The target is a bacterial DinB-like domain-containing protein.

Target sequence: MFLEDFRRTIESSAERLRSITEEQSETGRAEGKWSPKEIVGHLIDSAANNHQRFVRGQFSENMVFPGYDQNQWNEVQQYARESWPLLVELWRLYNLHLLHVMSCADREKLKRSHGEHSLNKIAWELVGEKEPATLEYVMRDYVEHLKHHLSQIFGDSV

Starting minibinder sequence: QLTLEERFTPLYEAAQLVIALKKLKESGDEPPEGYDYSPEDIPAKIERAEKRLRRLAKRIKEEFGIEPPFV

All structures and binding effects described here are computed, not measured.

The first candidate is Y35L+K45I+R52Q. In the starting binder, Tyr35 rests against target Lys121, Lys45 hydrogen-bonds to the target backbone at Ala123 and Trp124, and Arg52 forms salt bridges with target Glu125 and Glu131. The predicted loss is large, so the starting design remains the template for further swaps. The candidate cannot be placed reliably on the target. Removing a positive charge between two carboxylates may contribute.

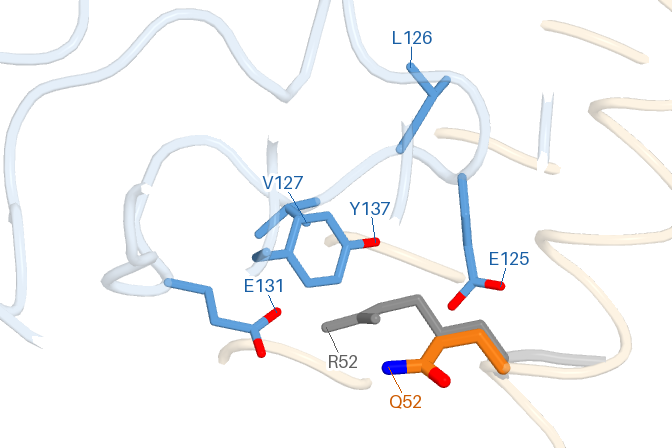
R52Q overlaid on the starting pose near target Glu125 and Glu131, with the old side chain gray, the new one orange and target residues blue. Each close-up shows one of several predicted models, with close polar atoms joined by dashes; a bond that most other predictions lack is treated as absent in the text.

P10I+R48N replaces Pro10, which touches target Glu131, and Arg48, which lies against target Trp124 and pairs with Glu125. This candidate is predicted to bind better and becomes the template. Ile10 keeps the Glu131 contact, Asn48 touches Glu125 without a salt bridge, and binder Arg52 gains a hydrogen bond to target Tyr137. Removing proline may steady the first helix, though neither swap is tested alone.

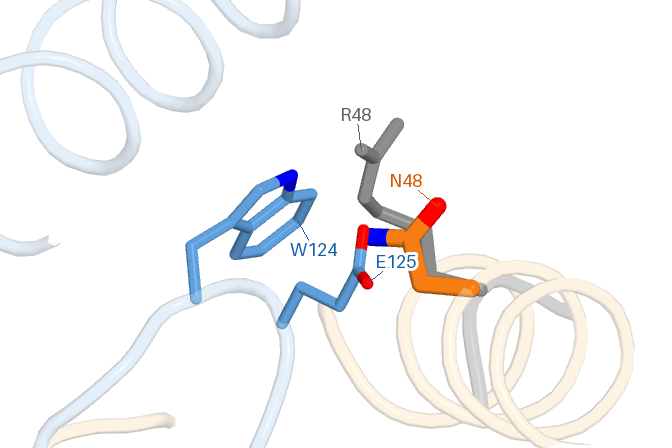
R48N beside target Trp124 and Glu125.

E40W+K45F+R52Y puts aromatic rings in place of Glu40, which grazes target Gly32 and Lys33, the backbone-bonding Lys45 and the salt-bridging Arg52. The predicted effect is strongly negative. Trp40 reaches target Trp34 and Tyr52 hydrogen-bonds to target Gly128 and Glu131, but Phe45 hardly engages and the first helix loses contacts. The new interactions probably cannot replace the lost salt bridges and backbone bonds.

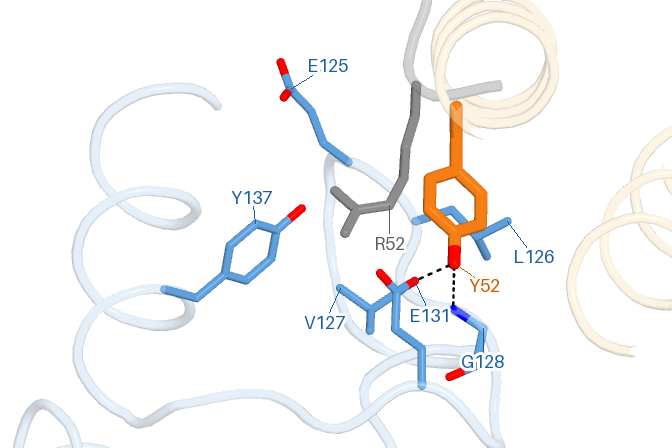
R52Y among target Glu125, Gly128, Glu131 and Tyr137.

Next comes L2Y+Y37H+K45L. Binder Leu2 has no lasting contact, Tyr37 only brushes target Gln70 and Lys121, and Lys45 lies along target Trp124 and Leu126 while bonding to the backbone. The result is a predicted gain, and all three swaps enter the template. Tyr2 meets target Pro132, His37 hydrogen-bonds to the backbone of target Ala123, and both His37 and Leu45 press against Trp124. Histidine may take over part of the lysine's polar role, leaving leucine to cover the indole ring.

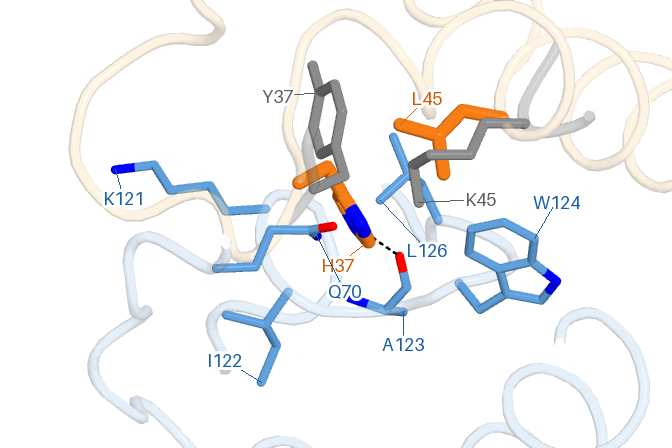
Y37H and K45L around target Ala123 and Trp124.

L17I+Y35F alters Leu17, at the fringe of target Leu126 through Gly128, and Tyr35, beside target Lys121. Predicted binding is essentially unchanged, and the template stays. Ile17 settles against Leu126 while Phe35 keeps the Lys121 contact, suggesting that the tyrosine hydroxyl is not essential here.

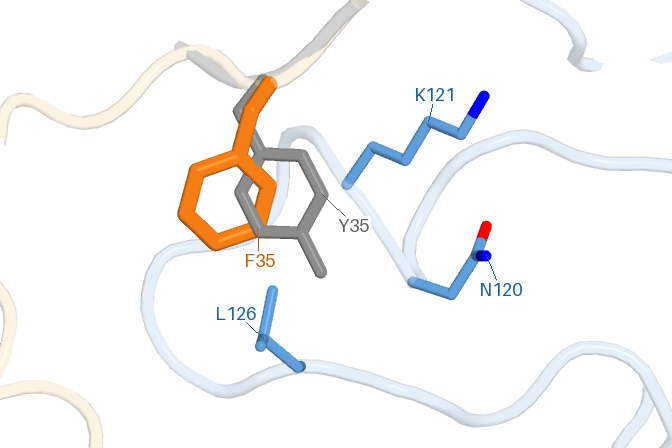
Y35F near target Asn120, Lys121 and Leu126.

In E33D+H37M+R55H, the binder gives up Glu33, which grazes target Lys121, His37, which engages target Ala123 and Trp124, and Arg55, which pairs with target Glu125. It is predicted to bind far worse. Asp33 and His55 find no stable partner, Met37 only skims target Gln70, and binder Asp36 and Asp41 lose their hydrogen bonds to that glutamine. Methionine cannot reproduce histidine's side-chain hydrogen bond, which may unsettle the binder's loop.

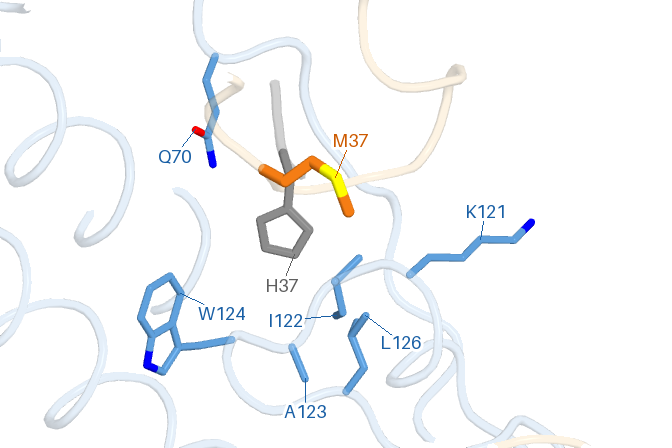
H37M near target Gln70, Ala123 and Trp124.

Q16E+L17I+K58R revisits Leu17, loosely adjacent to target Leu126, along with Gln16 and Lys58, which have no persistent target contact. The predicted effect is positive, making this the new template. Ile17 again sits against Leu126, while Glu16 and Arg58 stay off the interface. Since L17I brings no net gain alongside Y35F, the contacts alone do not explain the improvement.

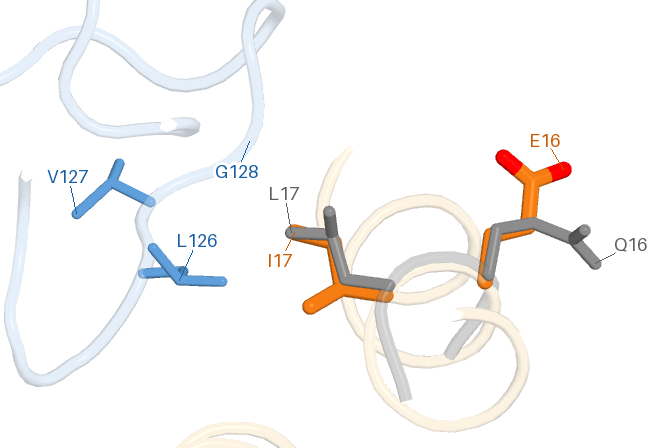
L17I and Q16E with target Leu126, Val127 and Gly128.

I17A+D36L+R55K changes Ile17, on target Leu126, Arg55, paired with target Glu125, and Asp36. This aspartate forms a salt bridge with target Arg53, hydrogen-bonds to the backbone of target Tyr68, and uses its own backbone to bond to target Gln70 and Lys121. A large predicted loss follows, with no dependable model of the complex. Placing leucine in so polar a site is a plausible cause, although the other swaps may share responsibility.

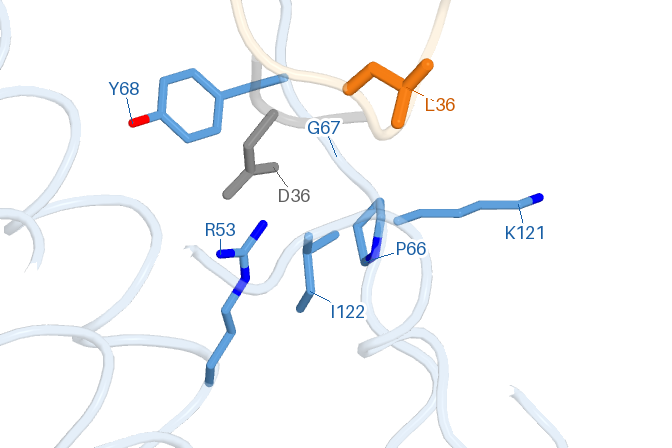
D36L overlaid on the template's pose near target Arg53, Tyr68 and Lys121.

E13Q+E40K replaces Glu13, which lies along target Gly128 through Lys130 and hydrogen-bonds to the backbone there, and Glu40, now without a regular partner. The predicted effect is neutral, and neither swap is kept. Gln13 preserves the bonds to target Glu129 and Lys130, and Lys40 bonds to the backbone of target Gly32. Hydrogen bonding thus seems more important than charge at binder position 13.

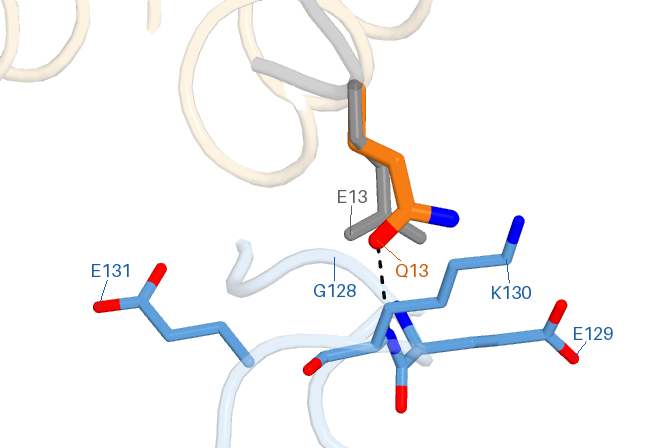
E13Q alongside target Gly128, Glu129 and Lys130.

K51M+R52V+R55V acts on the second helix, where Lys51 grazes target Glu125, both arginines pair with it, and Arg52 also reaches target Glu131 and Tyr137. The candidate is predicted to bind much worse, and its position on the target is uncertain. Nonpolar side chains presumably leave this acidic patch without compensating charge.

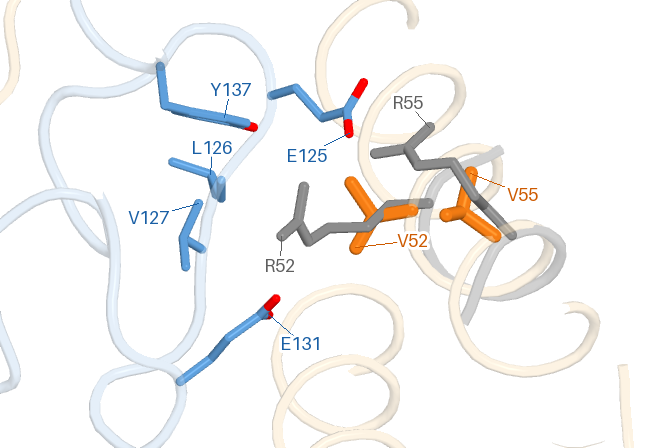
R52V and R55V overlaid on the template's pose near target Glu125, Glu131 and Tyr137.

E33N+Y35Q+R55Q introduces amides. In the template, Glu33 brushes target Lys121, Tyr35 leans on that lysine and bonds to the backbone of target Asn120, and Arg55 pairs with target Glu125. The outcome is a predicted loss. Gln35 keeps only the Lys121 contact, Asn33 disengages, Gln55 scarcely reaches Glu125, and binder His37 leaves target Trp124. Because binder Lys51 takes over the Glu125 salt bridge, the altered loop may be the greater cost.

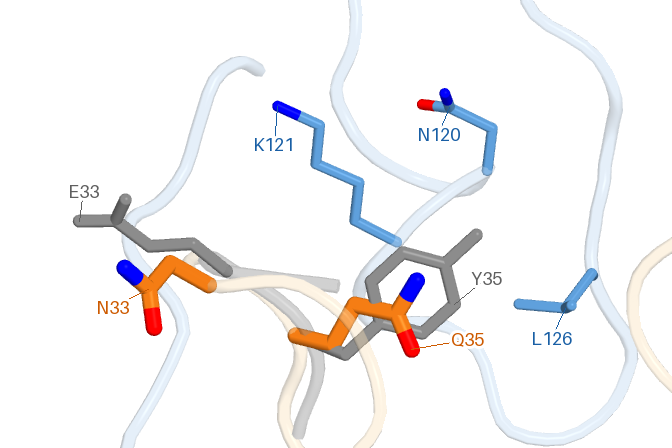
Y35Q and E33N near target Asn120 and Lys121.

E13F+D41G exchanges Glu13, bonded to the target backbone, and Asp41, which hydrogen-bonds to target Gln70 and flanks Trp124. Predicted binding is far worse. Phe13 touches only target Lys130, Gly41 makes no lasting contact, and binder Tyr2 and Thr9 lose their partners. Neither new residue has a side chain that can hydrogen-bond, and glycine may also loosen the second helix.

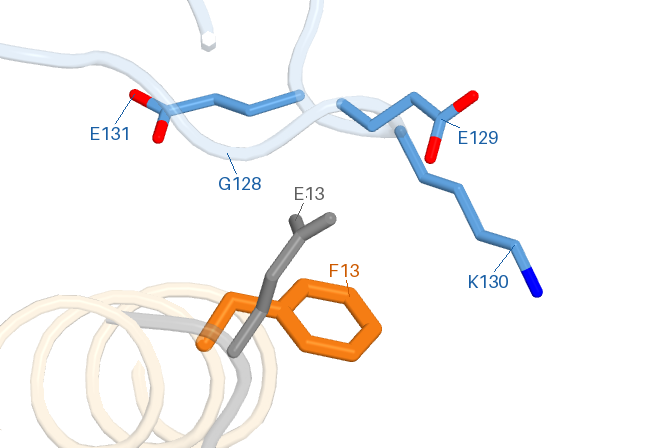
E13F beside target Gly128 through Glu131.

D36E+L45Q lengthens Asp36, the partner of target Arg53, and replaces Leu45, on target Trp124, with a polar residue. The candidate is predicted to bind about equally well, so the template stands. Glu36 retains the salt bridge, while Gln45 touches Trp124 and restores the backbone bonds of the original lysine, although binder Tyr35 loses its contacts. Both swaps probably preserve the chemistry that matters at their sites.

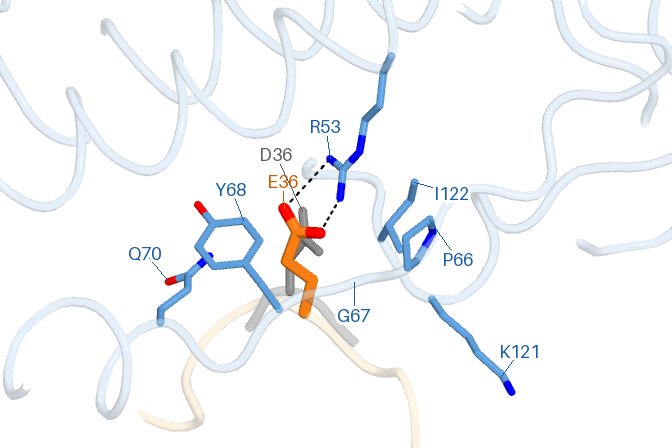
D36E among target Arg53, Tyr68, Gln70 and Lys121.

D36Y+D41H+L56N removes the aspartates facing target Arg53 and Gln70, together with Leu56, which skims target Glu131. Here the predicted effect is negative. Tyr36 lies along target Gly67 through Asp69 without a salt bridge, His41 hydrogen-bonds to target His42 and His149, and Asn56 has no stable partner. Losing the charge pair with Arg53 is a likely contributor.

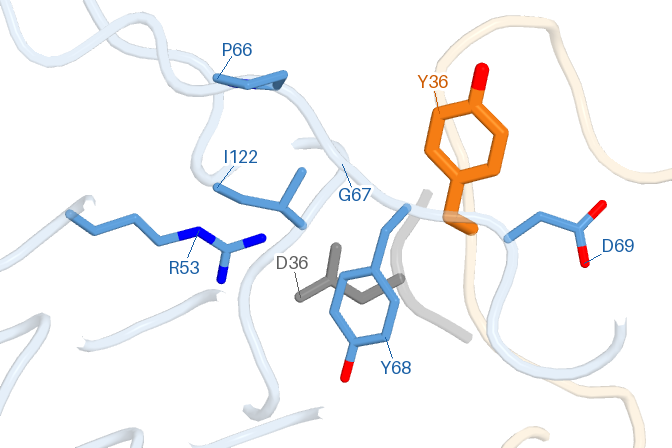
D36Y near target Arg53, Gly67, Tyr68 and Asp69.

Y2M+E13I+E40D changes Tyr2, on target Pro132, Glu13, bonded to target Glu129 and Lys130, and the unengaged Glu40. This candidate is predicted to bind worse. Met2 and Asp40 make no persistent contact, Ile13 touches only target Glu131, and binder Arg52 loses its bonds to target Glu125 and Tyr137. As with phenylalanine, a nonpolar residue at position 13 appears ill suited to the target's exposed backbone.

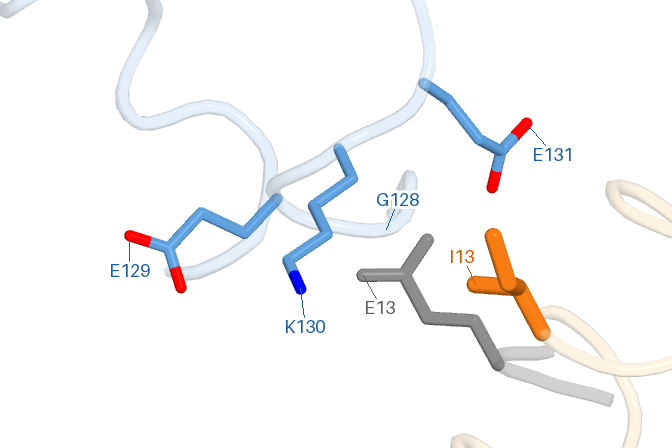
E13I next to target Glu129, Lys130 and Glu131.

I10Y+D41H+R55N replaces Ile10, on target Glu131, Asp41, between target Gln70 and Trp124, and Arg55, paired with target Glu125. There is no clear predicted change, and the template is retained. Tyr10 spreads across target Lys130 through Pro132, and His41 keeps the Trp124 contact while bonding to target His149. Asn55 disengages, but binder Lys51 pairs with Glu125, which may compensate.

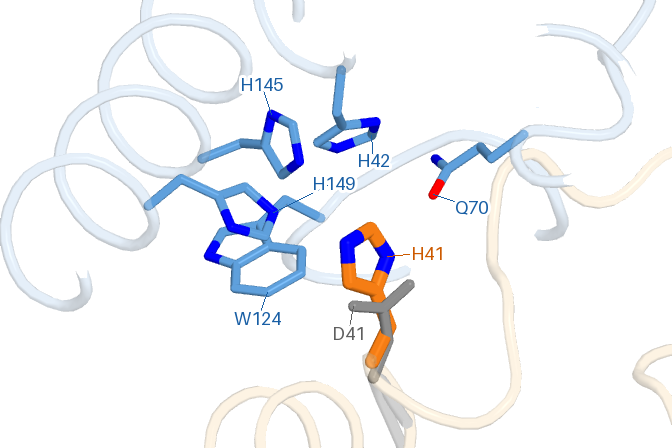
D41H among target Gln70, Trp124 and His149.

The best design is therefore the template carrying L2Y+P10I+Q16E+L17I+Y37H+K45L+R48N+K58R. It is predicted to bind far better than the starting design, with a confidently modelled interface.

Final sequence: QYTLEERFTILYEAAEIVIALKKLKESGDEPPEGYDHSPEDIPALIENAEKRLRRLARRIKEEFGIEPPFV

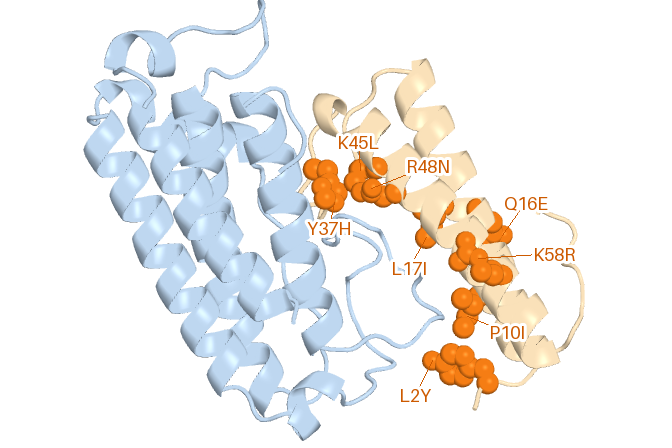
The final complex, with the target pale blue, the binder pale orange and side chains that differ from the start as orange spheres.

The predictions favor a binder that follows the target's loop from Asn120 to Pro132 and matches its polar groups. They favor Glu or Gln at binder position 13 for the backbone of target Glu129 and Lys130, Asp or Glu at 36 for target Arg53, and His at 37 for target Ala123 and Trp124. Target Glu125 and Glu131 are best served by binder Arg52 with another positive charge nearby, supplied by Arg55 or perhaps Lys51.

Around these anchors, the favored binder surrounds target Trp124 with Asp or His at 41, Ala44, Leu or Gln at 45, and a backbone-bonding Asn48. Binder Ile17 and Leu21 cover target Leu126, an aromatic ring at 35 lies on target Lys121, and Ile10 and Tyr2 meet target Glu131 and Pro132. Because every swap comes in a combination, these individual preferences remain inferences. The predictions argue against nonpolar residues at 13, losing the acid at 36 or the arginine at 52, methionine at 37 and glycine at 41.